# Substitutions in a minibinder against a DUF6855 domain-containing protein

The starting design was a 64-residue minibinder that met its target, a DUF6855 domain-containing protein, through its first helix, two strands and two loops. All structures and binding outcomes here came from computation rather than experiment.

Target sequence: MAAGTRDDPWQLRTPPGSSAYSIHRDETVDPPVLVCQVGSTKLAYHARAVEDLHAWLRERGDWVPLGAADEQKAAAEGTVEAWGRSADNPVGGWYGLRKGYRGRFGMYLPPLLEELGLAELTHEARNNRMRAV

Starting binder sequence: DLLEELLEEYQEEADDKNLGTAVAVATRYDSDLGITTYYFLFRADNGYVLYEYTSDGAEYEYDL

Predicted complex (target, then binder):
């Protein structure tokens, strides 16, 4: 398993397995971030998203739909995406930090939790779900 | 073939809603994220239902 550093990032695929991307943790900034490289674009999420999402999934105790959506699109209630931008989550809003690209939390975070052994994740073309391990 | 798989799945969902066969299929490329967006349009009683799927796996549904 990769170290999740700039020089040894996690190499991941989106839940359907259709697109590759990478994540590394950047602790040189405060608060720390996950830097997510998708194509030529860098996205950023609060690094605490990993532990926060895992804790929330454990609290739910069941399968949770991902519901990934762009920043400008509404997130369906009860999804990982909706939680990742909800006022009720531990950061009080969006885990996404790059303006215009704050969404897709429910796309790019779940494969990282799976890679770290923290979650089970489905890999269907559509309607993917996850739960805590 | 992703397009064929997606069309089959969205057609099944449309059938469950008593919509007909897709009336339009289109794609567009997003160079910033390196993804392709797929659009599947179905006629409904009082308008249309549009399904949008991006090749990274995000999907959206619109009542038009």
């Amino acid at each position: 398993m990769a170290a999740g550093t700039r020089d040894d990032p996690w190499q991941l695929r989106t839940p359907p397995g259709s697109s590759a991307y990478s994540i590394h943790r950047d602790e040189t900034v405060d608060p720390p971030v996950l830097v997510c490289q998708v194509g030529s674009t860098k996205l950023a999420y609060h690094a605490r998203a990993v532990e926060d999402l895992h804790a929330w999934l454990r609290e739910r105790g069941d399968w949770v739909p991902l519901g990934a959506a762009d920043e400008q699109k509404a997130a369906a209630e009860g999804t990982v995406e909706a939680w990742g931008r909800s006022a009720d989550n531990p950061v009080g809003g969006w885990y996404g930090l790059r303006k215009g690209y704050r969404g897709r939390f429910g796309m790019y975070l779940p494969p990282l939790l799976e890679e770290l052994g923290l979650a089970e994740l489905t890999h269907e073309a559509r309607n993917n779900r996850m739960r805590a391990v | 073939d992703l397009l064929e798989e997606l069309l089959e799945e969205y057609q099944e969902e449309a059938d469950d809603k008593n919509l007909g066969t897709a009336v339009a299929v289109a794609t567009r490329y997003d160079s910033d994220l390196g993804i392709t967006t797929y659009y599947f349009l179905f006629r409904a009683d009082n308008g249309y239902v549009l399904y949008e799927y991006t090749s990274d796996g995000a999907e959206y549904e619109y009542d038009l």

The binder's Leu6, Glu9, Tyr10 and Glu13 in helix 1, with Tyr53 and Glu59 in the strands, gathered around target Arg126. One binder loop carried Asp32 and Leu33 to target Val38, Ser40 and Thr41. Another placed Ser55 by target Ser18, and Asp56 among target Thr14, Arg104, Met107 and Tyr108. The binder's Glu52, Tyr60 and Tyr62 met target Lys73.

Each trial altered the running best, which at first was this design.

## Trial 1: L6D, T27Y and L33D

Once L6D, T27Y and L33D were introduced, the predicted interaction with the target weakened. The variant could not be placed reliably. Binder Leu6 had rested against target Arg126 and Leu33 against target Val38 and Thr41, while Thr27 in strand 1 had no consistent partner. Replacing leucines with short, charged side chains plausibly cost nonpolar contact, but the three effects could not be separated.

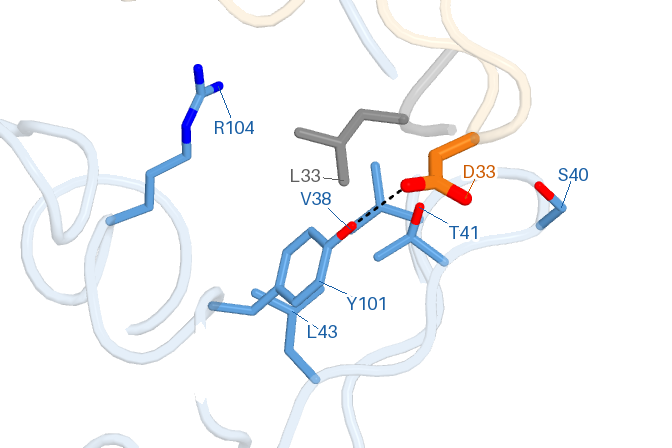
L33D is shown near target Val38, Thr41 and Tyr101, with the old side chain gray, the new one orange and target residues blue. Dashes in these pictures mark polar contacts in a single prediction; some don't hold up in repeat predictions, and the text doesn't count them.

## Trial 2: E13S, S55Y and E59W

Versus the running best, the E13S, S55Y and E59W variant was probably the weaker binder. Its position on the target was uncertain. The glutamates at binder positions 13 and 59 had formed salt bridges with target Arg126, and the backbone of Ser55 had hydrogen-bonded to target Ser18. Lost charge pairing or added aromatic bulk could have been responsible.

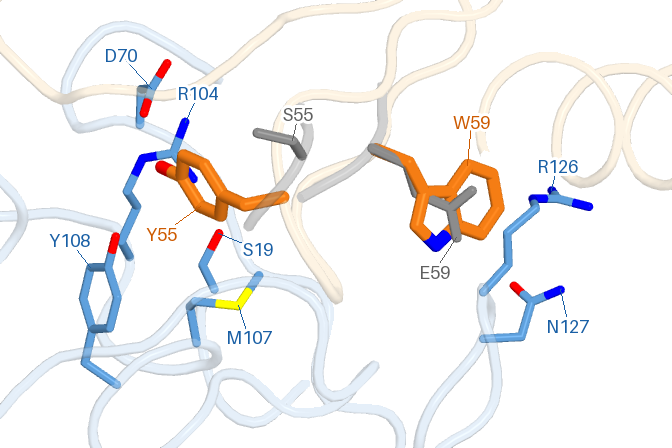
S55Y and E59W are laid onto the earlier design's pose, with target Ser19, Arg104, Arg126 and Asn127.

## Trial 3: E9H, A58H and E59L

The E9H, A58H and E59L variant was predicted to bind far less avidly than the running best. No dependable binding arrangement emerged. Both glutamates had lain against target Arg126, and binder Ala58 in strand 4 had grazed target Ala68, Arg104 and Met107. A histidine there may have been too large, though the loss of Glu59's salt bridge was another candidate.

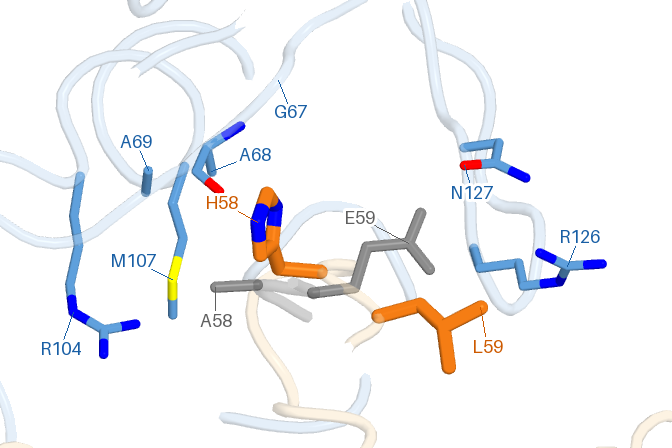
A58H and E59L are shown with target Ala68, Arg104, Met107 and Arg126.

## Trial 4: E13K

When the binder took on E13K, its predicted engagement with the target was impaired. The salt bridge from binder Glu13 to target Arg126 gave way to a complex with no trustworthy geometry. Lysine is positively charged like arginine, so the substitution probably turned an attraction into a repulsion.

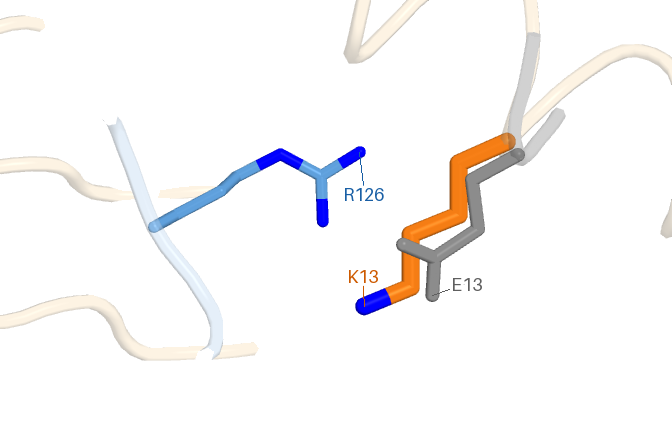
E13K is shown with target Arg126.

## Trial 5: L6V, E9Q and D32N

When L6V, E9Q and D32N were modeled, the complex was greatly stabilized. Binder Val6 kept leucine's contact with target Arg126, and Gln9 added a hydrogen bond to that arginine. Asn32 retained the backbone hydrogen bonds to target Ser40 and Thr41, gained a backbone-to-backbone bond with Thr41, and hydrogen-bonded to target Tyr101.

Amides can both donate and accept hydrogen bonds, and they cost less to bury than carboxylates. That may have helped, although no single substitution could be credited. All three were carried forward into the new running best.

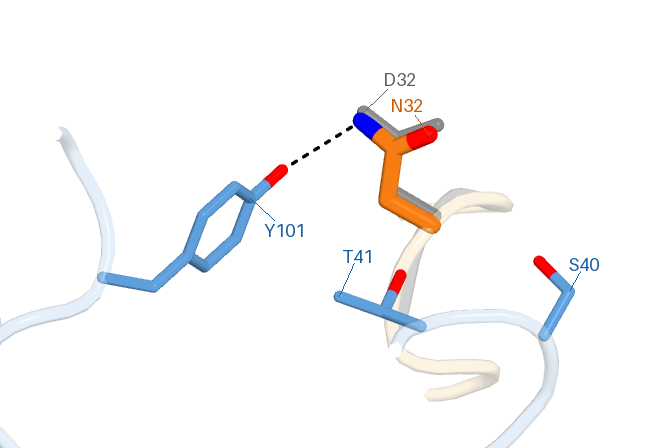
D32N is shown with target Ser40, Thr41 and Tyr101.

## Trial 6: I35L

Once I35L was introduced, the predicted interaction strengthened. Binder Ile35 in strand 2 had only brushed target Ser19 and Arg104, and leucine added a similarly faint contact with target Tyr108. Elsewhere, binder Leu2 settled against target Pro16, while Asn32 lost its bond to target Tyr101. Leucine's different branching may have eased the fit, but these modest changes did not clearly explain the gain. I35L joined the running best.

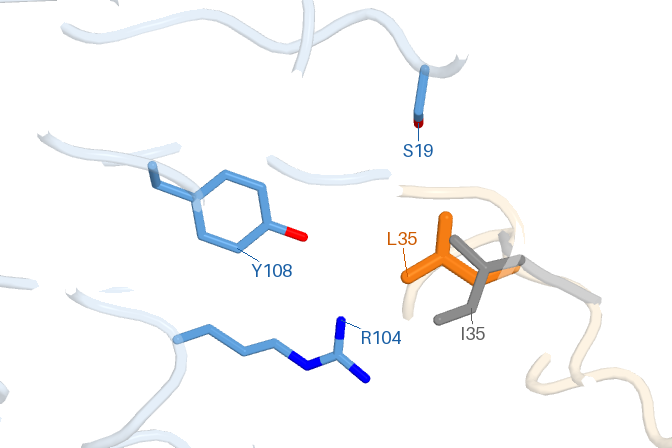
I35L is shown with target Ser19, Arg104 and Tyr108.

## Trial 7: Y10D

Versus the running best, the Y10D variant was probably a much weaker binder. Binder Tyr10 had lain against target Arg126, and aspartate formed a salt bridge with it instead. Binder Val6 lost its contact with that arginine and Gln9 lost its hydrogen bond, although new contacts appeared, including a bond from binder Tyr51 to Arg126. A tyrosine ring offers arginine a broad surface, which a charge pair apparently could not replace.

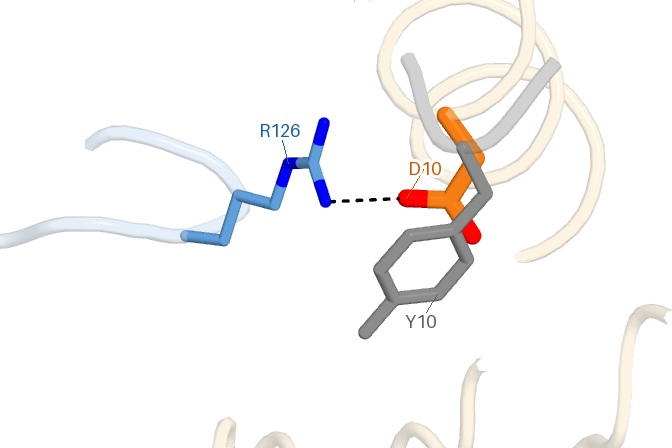
Y10D is shown with target Arg126.

## Trial 8: L33M, D56N and E59I

The L33M, D56N and E59I variant was expected to bind far less avidly than the running best. How it would sit remained unresolved. Binder Leu33 had nestled against target Val38, Thr41 and Tyr101, and Glu59 had paired with target Arg126. Binder Asp56 had made a salt bridge with target Arg104, a hydrogen bond to Tyr108 and a backbone bond to Thr14. Asparagine keeps aspartate's shape without its charge, making D56N a plausible but unproven cause.

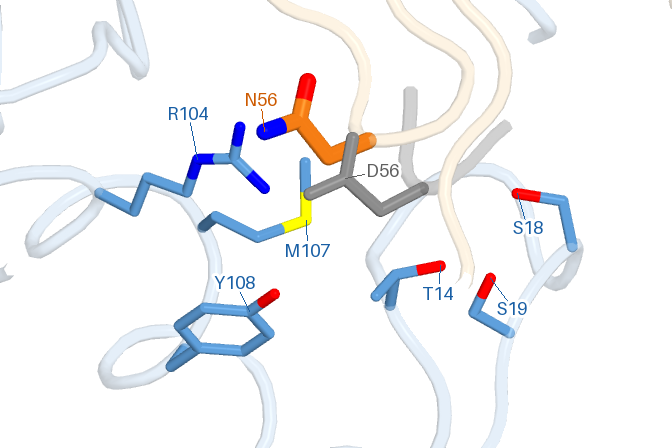
D56N is shown with target Thr14, Arg104, Met107 and Tyr108.

## Trial 9: E52T

With E52T, the binder's predicted engagement was severely impaired. Binder Glu52 in strand 3 had formed a salt bridge with target Lys73, whereas threonine found no lasting partner. Added contacts from binder Tyr53 to target Arg126 and from binder Asp56 to target Tyr108 did not compensate. The position seemed to need glutamate's reach, its charge or both.

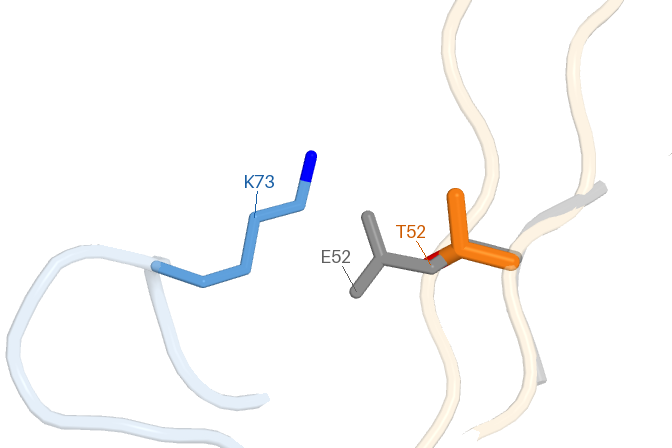
E52T is shown with target Lys73.

## Trial 10: Q9E, N32T and G57F

When Q9E, N32T and G57F were modeled, the complex was greatly destabilized. The binder had no well-defined placement. Its Gln9 had hydrogen-bonded to target Arg126, the backbone of Asn32 to target Ser40 and Thr41, and Gly57 had skimmed target Pro16, Ser18 and Met107. Threonine's branching might have disturbed the loop, or phenylalanine might have lacked room, but the causes stayed entangled.

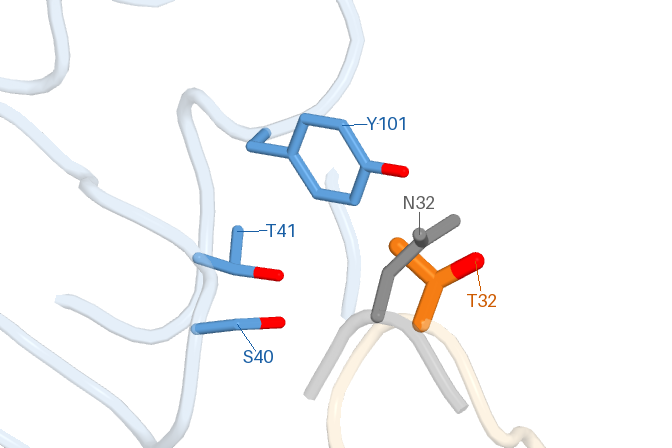
N32T is shown with target Ser40, Thr41 and Tyr101.

## Trial 11: E13L

Once E13L was introduced, the predicted interaction weakened sharply. Leucine only grazed target Arg126, where glutamate had made a salt bridge. Binder Gln9 also lost its hydrogen bond to Arg126, Tyr10 its contact with that arginine, and Glu5 its contact with target Ala125. Together with E13K, this suggested that a negative charge at position 13 helped hold helix 1 against the target.

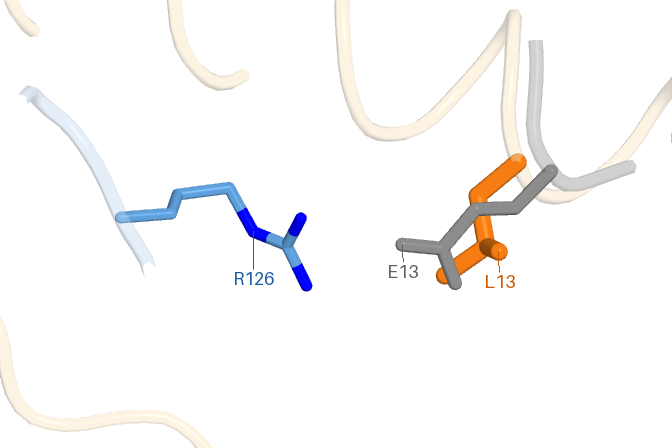
E13L is shown with target Arg126.

## Trial 12: E59Q

Versus the running best, the E59Q variant was probably the stronger binder. Binder Gln59 gave up the salt bridge with target Arg126 but still lay against it, and hydrogen-bonded to both the backbone and side chain of target Asn127. Binder Tyr53 gained contact with target Ala125 and Arg126, while Leu2 and Val6 lost target contacts.

With binder Glu13 already pairing with the arginine, an amide able to engage Asn127 may have been worth more than another acid. E59Q was carried into the running best.

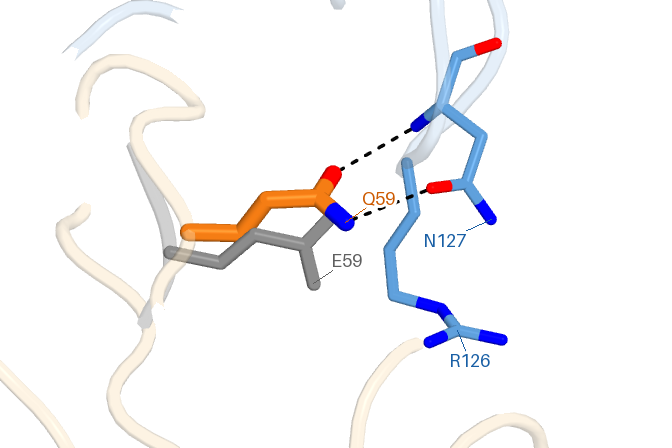
E59Q is shown with target Arg126 and Asn127.

## Trial 13: S55A

The S55A variant was predicted to bind far less avidly than the running best. The backbone hydrogen bond from this binder loop position to target Ser18 survived. Farther off, binder Gln59 gained a bond to target Arg126 but lost one to the Asn127 backbone, and binder Gln9 and Tyr60 lost bonds to target Arg126 and Ala74, respectively. The local contacts did not explain the drop, though serine's hydroxyl may have helped shape the loop.

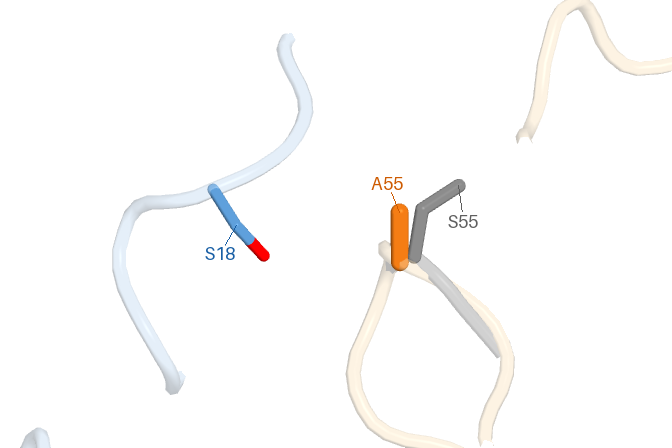
S55A is shown with target Ser18.

## Trial 14: G57L

When the binder took on G57L, its predicted engagement was badly impaired. Binder Gly57, at the start of strand 4, had lain just within reach of target Pro16, Ser18 and Met107, and the leucine variant found no convincing position. Glycine fits tight spaces and adopts backbone angles that other residues resist. Either property could have mattered, consistent with the earlier variant containing G57F.

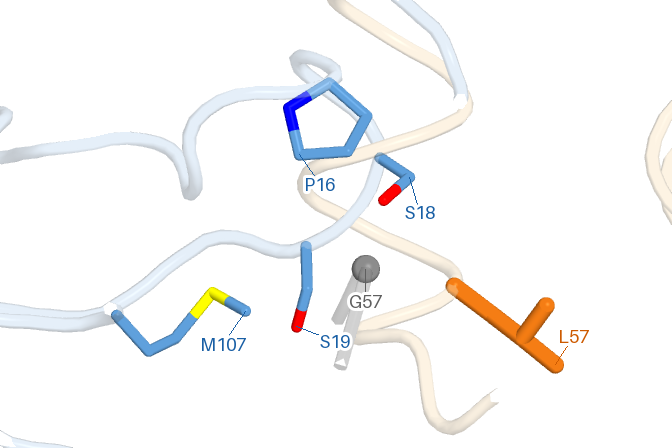
G57L is laid onto the earlier design's pose, with target Pro16, Ser18, Ser19 and Met107.

## Trial 15: L33F

When L33F was modeled, the complex was destabilized. Phenylalanine kept the binder loop's contacts with target Val38, Thr41 and Tyr101 and also reached target Leu43. An unfavorable approach between binder Glu52 and target Asp70 disappeared as well. These changes did not account for the result, although the rigid ring may have fitted less comfortably than leucine.

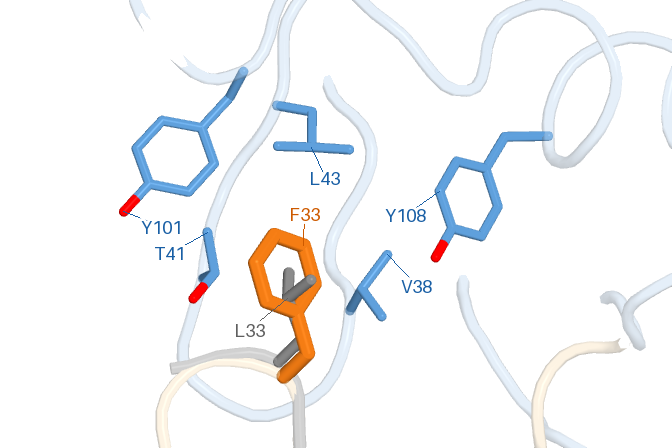
L33F is shown with target Val38, Thr41, Leu43 and Tyr101.

## Trial 16: Y53N

Once Y53N was introduced, the predicted interaction weakened greatly. Binder Tyr53 in strand 3 had hydrogen-bonded to the backbone of target Ala125 and rested against Ala125 and Arg126. Asparagine kept only a glancing contact with Arg126, and binder Tyr60 shifted its hydrogen bonding from target Ala74 to Asp70. Though polar, asparagine was probably too short to replace either the ring or the hydroxyl at its tip.

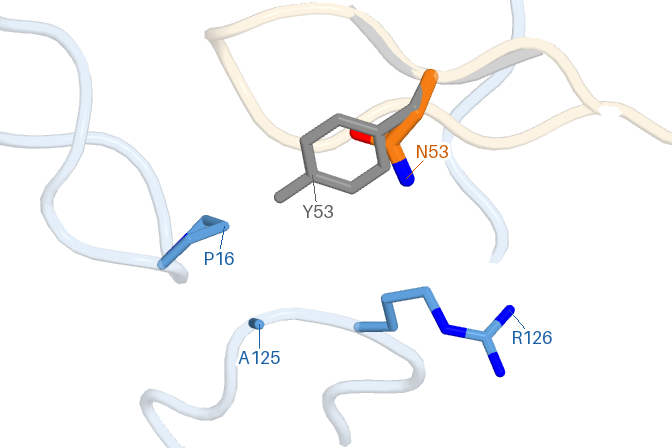
Y53N is shown with target Pro16, Ala125 and Arg126.

## Trial 17: Q9S

Versus the running best, the Q9S variant was probably an equally good binder. Serine kept a hydrogen bond to target Arg126 without glutamine's broader contact, suggesting that side-chain length mattered little at this helix position. The running best retained Gln9.

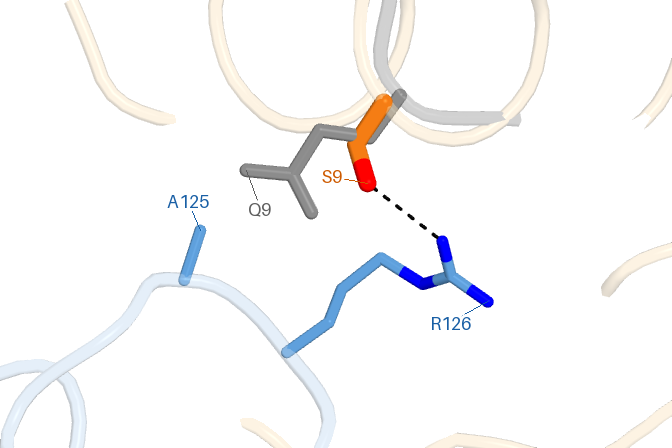
Q9S is shown with target Ala125 and Arg126.

## Trial 18: Q9L

The Q9L variant was expected to bind about as well as the running best. Leucine lost the hydrogen bond to target Arg126 and only brushed that residue and Ala125. Binder Glu5 and Tyr60 lost contact with target Ala125 and Ala69, respectively. Even the hydrogen bond at position 9 thus appeared dispensable. The running best was unchanged.

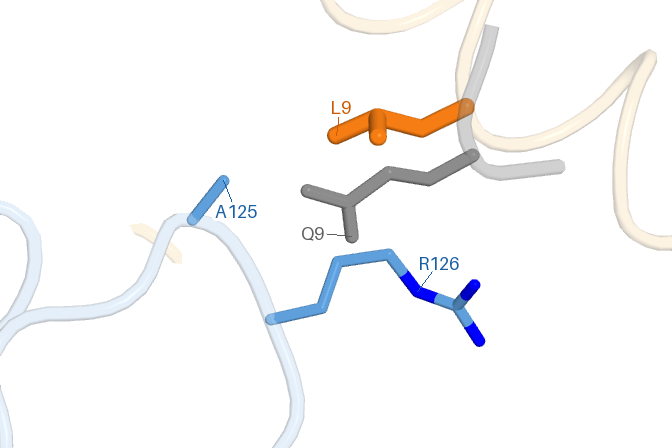
Q9L is shown with target Ala125 and Arg126.

## The final design

The best design overall came from trial 12 and carried L6V, E9Q, D32N, I35L and E59Q. It was predicted to bind far better than the starting design, and its interface was modeled with confidence.

Final binder sequence: DLLEEVLEQYQEEADDKNLGTAVAVATRYDSNLGLTTYYFLFRADNGYVLYEYTSDGAQYEYDL

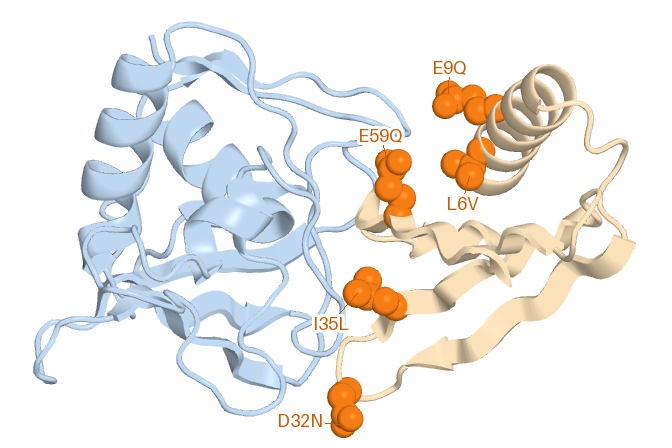
The whole final complex is shown with the target pale blue, the binder pale orange and the side chains that differ from the start as orange spheres.

## What this target wants from a binder

The predictions favored surrounding target Arg126 with complementary side chains: tyrosines at binder positions 10 and 53, an acid at 13, and a glutamine at 59 that also bonded to target Asn127. Position 9 accepted glutamine, serine or leucine alike.

Elsewhere, they favored binder Glu52 opposite target Lys73, leucine at 33 against target Val38, Thr41 and Tyr101, leucine at 35, and serine at 55 with glycine at 57. Binder Asp56 beside target Arg104, and the backbone bonds from Asn32 to target Ser40 and Thr41, also carried the modeled interface, though neither position was varied alone.

The predictions disfavored a positive or nonpolar residue at 13, short polar replacements for Tyr10, Tyr53 or Glu52, alanine at 55, and added bulk at 33 or 57. A new salt bridge or a wider contact did not by itself improve predicted binding.